Point mutations in a minibinder against glutamyl-tRNA amidotransferase

The target was glutamyl-tRNA amidotransferase from Candidatus Berkelbacteria, possibly a single domain of it.

Target sequence: MLEEKINTDLITALKAKDVLKTSVLRLIKASIENKKIINHGEIDDDQILLVIKTELKQANETLDSLEKNDRDTQEQSAKIAVIKSYLPKQMEKNELEEIIASAIKSTNAQGISDMGKVIGQVMLQVKGQADGSVVSKIVKEKLS

Starting binder sequence: SLEEYRYALEKMQNAGFGIKQLARYDEDDPGSQKTIKELMEIFIYFSKEVKKHGKELGIDDFQ

Folding the sequences together gives this model.
């Protein structure tokens, strides 16, 4: 369903002559097609969200480079906004910590050797609403 | 013992589950890649324990 929305939105952006949104959606679509090749077939919405998260991270790196070099950032910020519009609302840290604490309790996790089950359960629940690096950091801190 | 075998198998499977879900939802993130590497180390450690205790119990040939 997410791929279908991206395809529909690309057609709409083309008809509206929205050059910036067209550019972003073409990049996302190309990245989805590359993921299909790596995956040897179709990909689901969770995998598409991963592709979009990767594009967002790269776009933020470009923004940081522009800022570091005192370059105009307006176009890049607008591209980032388009990319973000395809991602679910990001989870607040307090909510994420509550989910992690509940997962530790429900898995009876007692140490670092148990972190895989905790991390796996949390990632399945939050999906694209939190970064795996943030989840991993908090889980390691709580199991230490 | 059978208890040690089951414990090691559970720990190995839990590490694998974490790797799978991090790869699915955050594969390209460097922080997630570091954690996947750490989980692989845990997985490998307990896979050796599974093999050791399975051999002691005569069940190395089972999946």
């Amino acid at each position: 369903m997410l791929e279908e929305k991206i395809n529909t939105d690309l057609i709409t952006a083309l008809k509206a002559k929205d050059v910036l949104k067209t550019s972003v959606l073409r990049l996302i679509k190309a990245s989805i097609e590359n993921k299909k090749i790596i995956n040897h077939g179709e990909i689901d919405d969770d995998q598409i969200l991963l592709v979009i998260k990767t594009e967002l991270k790269q776009a933020n790196e470009t923004l940081d480079s522009l800022e570091k070099n005192d370059r105009d950032t307006q176009e890049q910020s607008a591209k980032i906004a388009v990319i973000k519009s395809y991602l679910p609302k990001q989870m607040e840290k307090n909510e994420l910590e509550e989910i992690i604490a509940s997962a530790i309790k429900s898995t009876n996790a007692q140490g670092i050797s148990d972190m895989g089950k905790v991390i796996g359960q949390v990632m399945l629940q939050v999906k694209g609403q939190a970064d795996g690096s943030v989840v991993s950091k908090i889980v390691k801190e709580k199991l230490s | 013992s059978l208890e040690e075998y089951r414990y090691a198998l559970e720990k190995m499977q839990n590490a694998g589950f974490g790797i799978k879900q991090l790869a699915r939802y955050d594969e390209d993130d460097p922080g997630s890649q570091k954690t996947i590497k750490e989980l692989m180390e845990i997985f490998i450690y307990f896979s050796k324990e599974v093999k050791k205790h399975g051999k002691e119990l005569g069940i190395d040939d089972f999946q």

All structures were computed rather than measured, so every effect on binding is a prediction.

The first design changed Ala23 to Ile in the binder's first helix and was predicted to leave binding about the same. Ala23 had only grazed target Leu50, and the larger Ile found no steady partner. Binder Tyr25 lost a backbone hydrogen bond to target Lys53, and binder Glu27 lost contact with target Leu50. The starting design remained the incumbent.

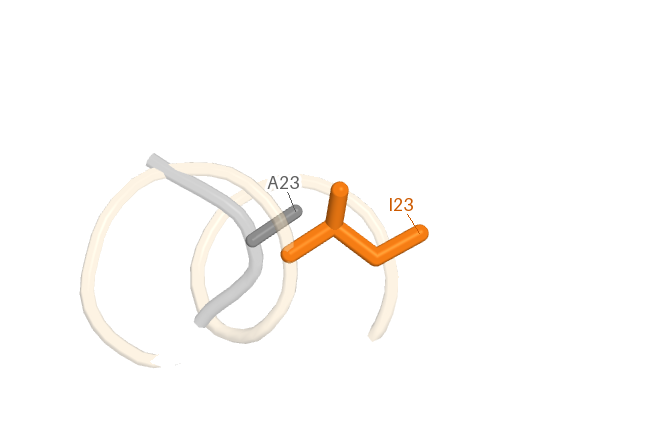
Ala23 to Ile, with the old side chain in gray and the new in orange; target residues, blue in the close-ups, are too distant to be drawn here. Dashes in these pictures mark polar contacts in a single prediction; the text goes by what most predictions agree on, which may be fewer bonds.

Mutating Glu38 to Val, in the second helix, was predicted to impair binding. Glu38 had formed a salt bridge with target Lys140, whereas Val packed against target Met115. Binder Thr35 also lost its hydrogen bond to that lysine. The new nonpolar contact apparently did not make up for the polar ones, and the mutation was dropped.

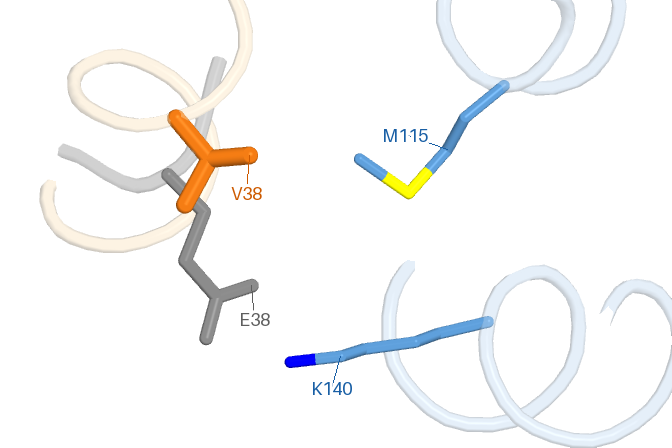
Glu38 to Val, with target Met115 and Lys140.

Glu27 to Gly, in the loop between the helices, was predicted to improve binding. The glutamate had paired with target Lys35 and rested on target Leu50, which Gly scarcely reached. Binder Asp28 now packed against Leu50 instead, so the flexibility of glycine may have let the loop settle more favorably. This design became the incumbent.

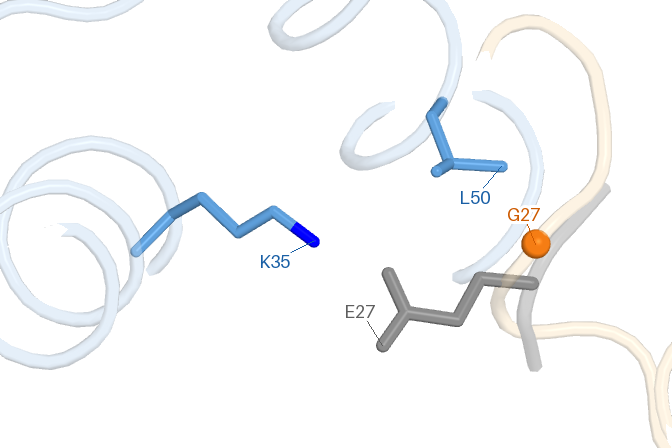
Glu27 to Gly, with target Lys35 and Leu50.

With Ser32 changed to Thr in the second helix, predicted binding was essentially unchanged. Both side chains carry a hydroxyl, and both hydrogen-bonded to the backbone of target Ser133. The extra methyl group seemed tolerated, but the incumbent kept Ser.

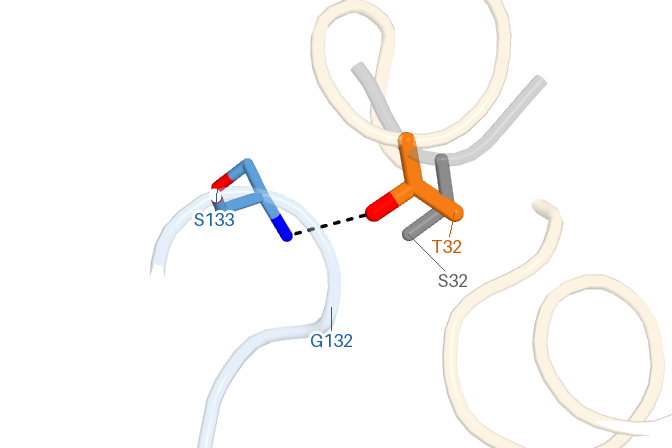
Ser32 to Thr, with target Gly132 and Ser133.

Phe46 to His, farther along the second helix, likewise made little difference to predicted binding. Phe46 had only brushed target Ser113, and His made no stable contact with the target. That marginal contact appeared dispensable, and the incumbent stood.

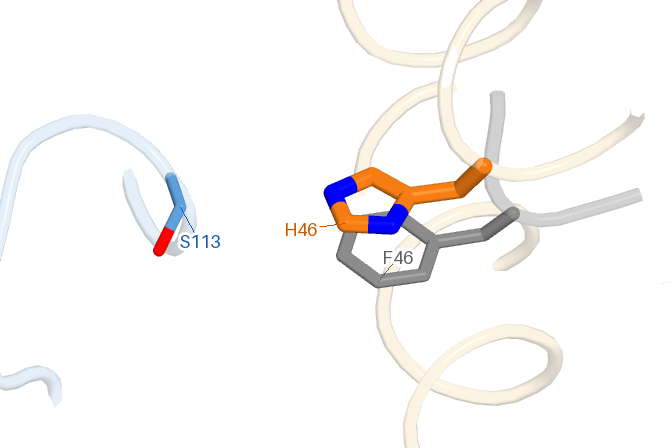
Phe46 to His, with target Ser113.

Replacing Ser32 with Phe was predicted to impair binding severely. The hydrogen bond to target Ser133 gave way to a glancing contact. Binder Arg24 lost its salt bridge with target Asp44, binder Tyr25 and Asp28 lost their packing on target Asp46 and Leu50, respectively, and binder Lys34 came near the like-charged target Lys140. These scattered changes suggested that the bulky ring disturbed the fit well beyond its own site. It was not kept.

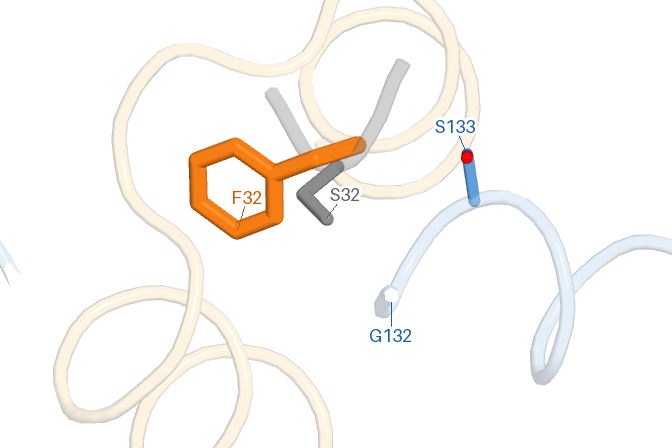
Ser32 to Phe, with target Gly132 and Ser133.

Ser32 to His was also predicted to impair binding sharply, and was discarded. Although His can form hydrogen bonds, it did not reproduce the one to target Ser133. Binder Asp28 came off target Leu50, and binder Leu39 off target Gly116. Polarity alone was apparently insufficient where a small hydroxyl had fitted.

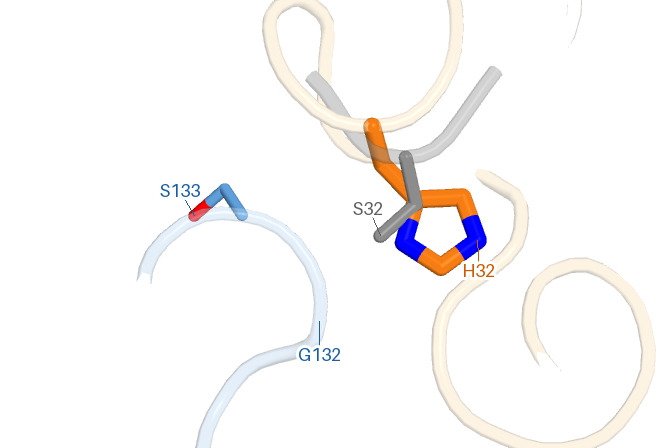
Ser32 to His, with target Gly132 and Ser133.

The design carrying Gln21 to Phe, in the first helix, was predicted to improve binding. Phe lay against target Gly120 and Leu124, just as Gln had. A glycine in a helix leaves a shallow, open surface, and with a leucine beside it this patch probably suited a flat, nonpolar ring better than an amide. Binder Phe17 gained packing on target Lys117, while binder Leu39 lost contact with target Gly116. The new incumbent carried both Gly27 and Phe21.

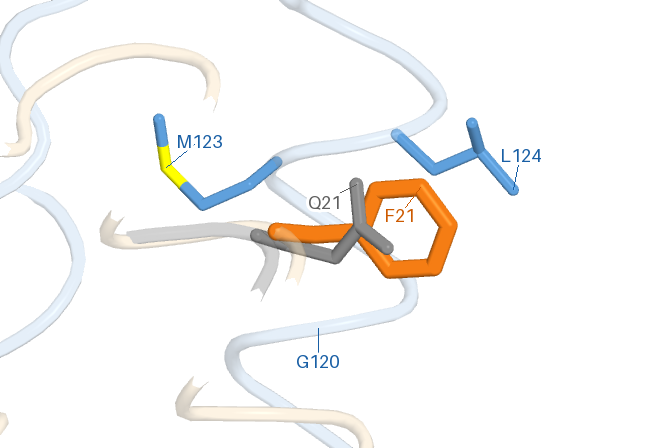
Gln21 to Phe, with target Gly120, Met123 and Leu124.

A large loss of predicted binding followed from Leu39 to Glu, in the second helix. Leu39 had packed against target Met115, but Glu held no steady contact and the binder adopted a different pose. A charge was probably too costly to bury against methionine. Leu was retained.

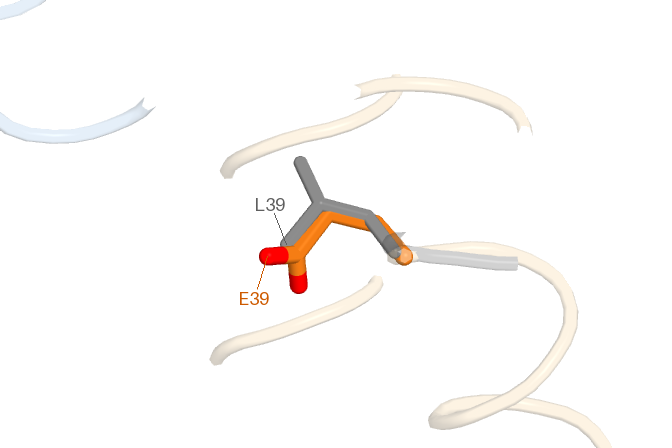
Leu39 to Glu, with the old binder laid onto the new pose and no target residue near enough to draw.

Ile42 to Thr, a helical turn farther on, was predicted to impair binding and was set aside. Ile42 had lightly touched target Ile112, Ser113 and Met115, and the smaller, more polar Thr kept none of these contacts. Although binder Leu39 regained target Gly116, the result suggested that even loose nonpolar cover was useful here.

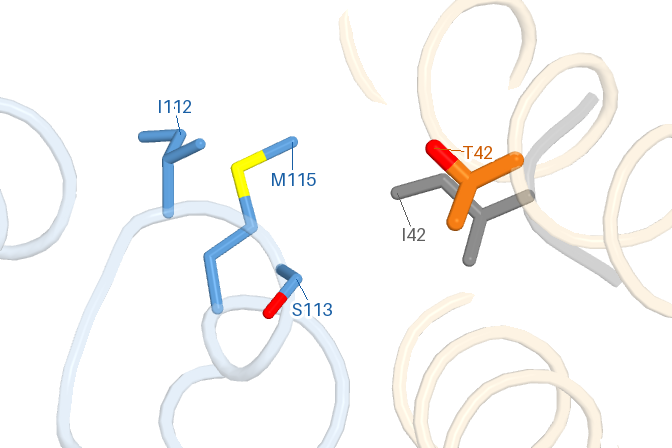
Ile42 to Thr, with target Ile112, Ser113 and Met115.

Changing Glu38 to Trp was predicted to impair binding greatly, and the incumbent stayed. The complex could not be modeled with confidence, so no new contacts could be assigned. Like Val, Trp could not replace the salt bridge with target Lys140, and its bulk may have added to the penalty.

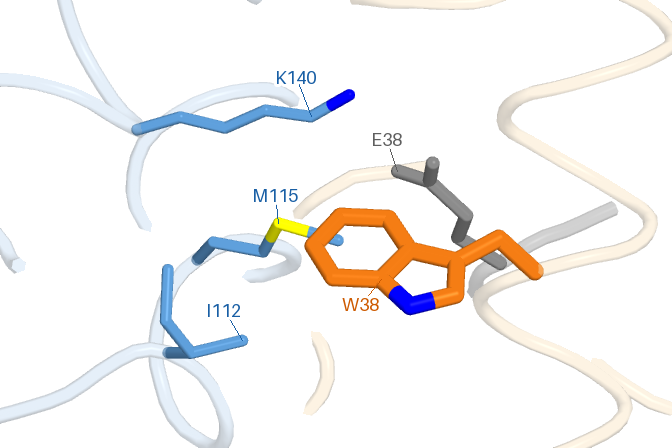
Glu38 to Trp, laid onto the earlier design's pose, with target Ile112, Met115 and Lys140.

In the loop, Asp29 to Ser left predicted binding roughly level and did not displace the incumbent. The salt bridge with target Lys57 was replaced by a faint contact with target Ser133, and binder Asp26 gained packing on target Asp131. The charge pair therefore appeared nonessential.

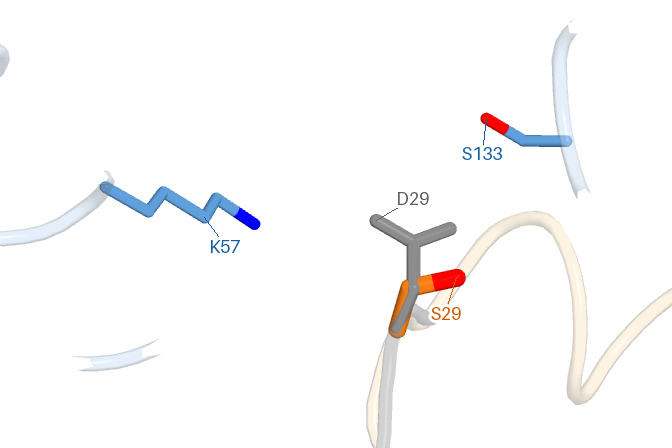
Asp29 to Ser, with target Lys57 and Ser133.

Asp29 to Thr was predicted to impair binding and was not adopted. Thr lost the salt bridge with target Lys57 and made no lasting contact in its place. Since Ser had given up the same bridge without evident cost, the branched side chain of Thr may have been less suited to the loop's shape.

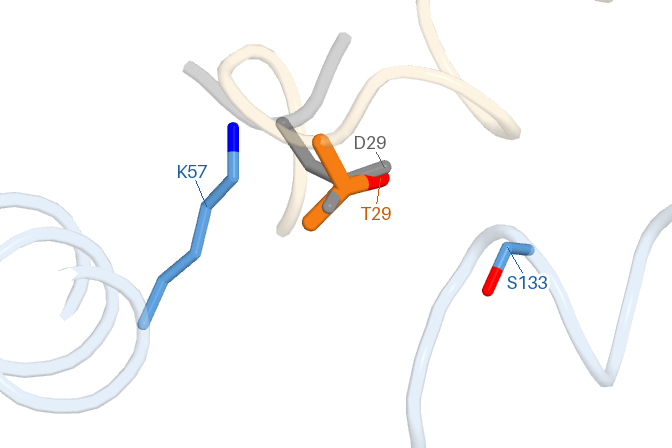
Asp29 to Thr, with target Lys57 and Ser133.

Mutation of Phe17 to Tyr, in the first helix, was predicted to impair binding, so Phe remained. Both rings packed against target Lys117, Gly120 and Gln121, and the contacts did not explain the difference. One possibility was that the added hydroxyl became partly buried without a partner.

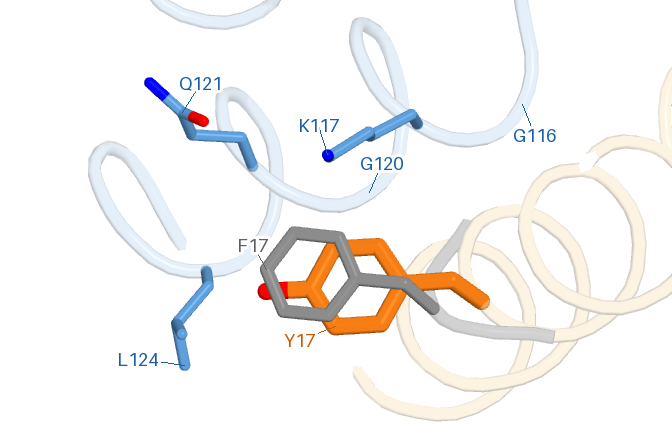
Phe17 to Tyr, with target Gly116, Lys117, Gly120, Gln121 and Leu124.

Ser32 to Ala was predicted to impair binding and was also left out. Ala barely reached target Ser133 and could not make the hydrogen bond, although binder Asp26 gained a salt bridge with target Lys57. Because Ala adds no bulk, the result pointed to the value of the hydroxyl itself.

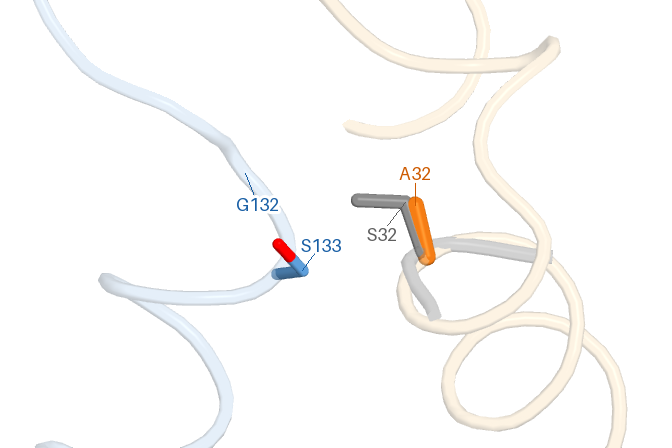
Ser32 to Ala, with target Gly132 and Ser133.

For Ser32 to Gly, the predicted impairment was large, and the incumbent was unchanged. The hydrogen bond to target Ser133 again disappeared, as did the salt bridges from binder Asp26 to target Lys53 and from binder Asp28 to target Lys35. Binder Thr35 switched its hydrogen bond from target Lys140 to target Ser136. Besides lacking the hydroxyl, Gly may have loosened the helix and the adjoining loop.

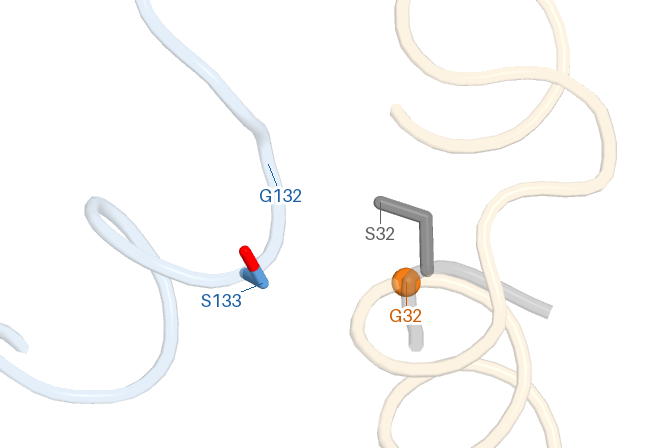
Ser32 to Gly, with target Gly132 and Ser133.

The design with Phe46 changed to Leu was predicted to impair binding and was not carried forward. Leu lost the light contact with target Ser113, while binder Leu39 regained target Gly116. His had lost the same contact without penalty, so the contacts did not account for this outcome. A flat ring may have helped to support the binder's own fold.

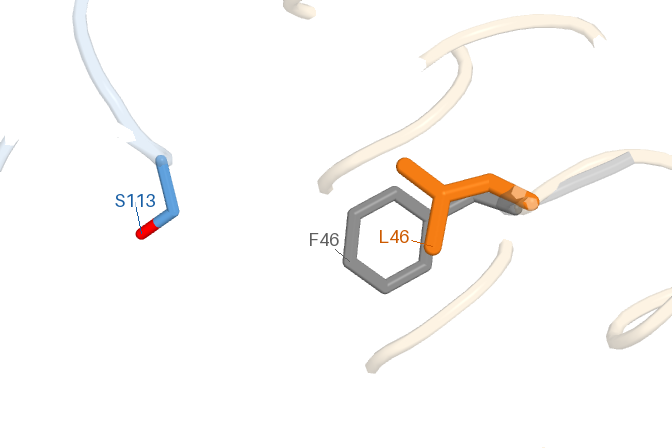
Phe46 to Leu, with target Ser113.

Asp28 to Gly, in the loop, was predicted to impair binding. In the incumbent, Asp28 formed a salt bridge with target Lys35 and packed on target Leu50, the roles once held by binder Glu27. Gly only skimmed target Leu50 and Thr54. Binder Asp26 lost its hydrogen bond to the backbone of target Ser133. New contacts from binder Tyr25 to target Asp46, and from binder Asp26 and Asp29 to target Lys57, apparently did not compensate. Asp was kept.

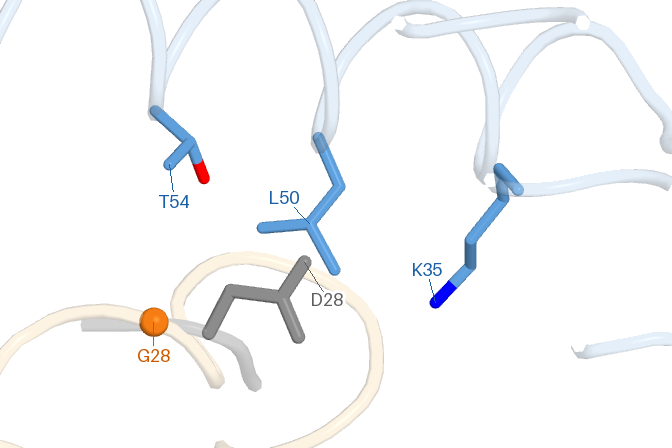
Asp28 to Gly, with target Lys35, Leu50 and Thr54.

The best design overall combined Glu27 to Gly with Gln21 to Phe. Its interface was modeled with confidence, and it was predicted to bind far better than the starting design.

Final binder sequence: SLEEYRYALEKMQNAGFGIKFLARYDGDDPGSQKTIKELMEIFIYFSKEVKKHGKELGIDDFQ

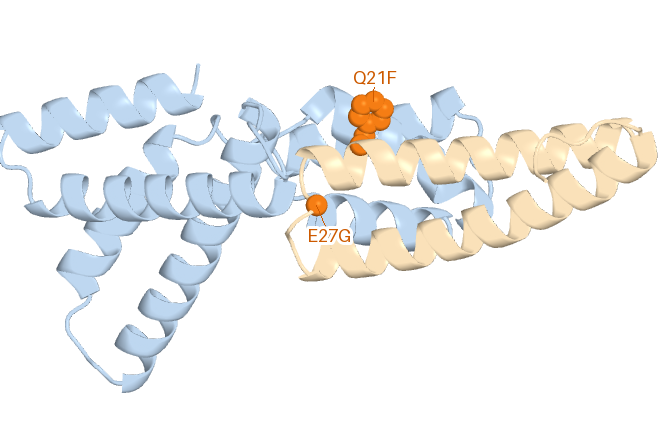
The final complex, with the target in pale blue, the binder in pale orange and the mutated positions as orange spheres.

The predictions favored nonpolar side chains against the target helix running from Ile112 to Leu124: Phe at binder positions 17 and 21 around target Gly120, Leu at 39 against target Met115, and Ile at 42. Binder Leu22 and Tyr25 also packed on this helix, and binder Lys11, Arg24 and Asp26 paired with target Asp114, Asp46 and Lys53, respectively, although these positions were not varied. Among the polar sites, the models favored a small hydroxyl side chain at binder position 32 for the backbone of target Ser133, Glu at 38 for target Lys140, and Asp at 28 for target Lys35, preceded by Gly at 27. Binder position 23 tolerated Ala or Ile, position 29 Asp or Ser, and position 46 Phe or His. The predictions argued against a ring or a missing hydroxyl at binder position 32, a negative charge at 39, nonpolar replacements at 38, Tyr at 17, Gly at 28, Thr at 29 or 42, and Leu at 46.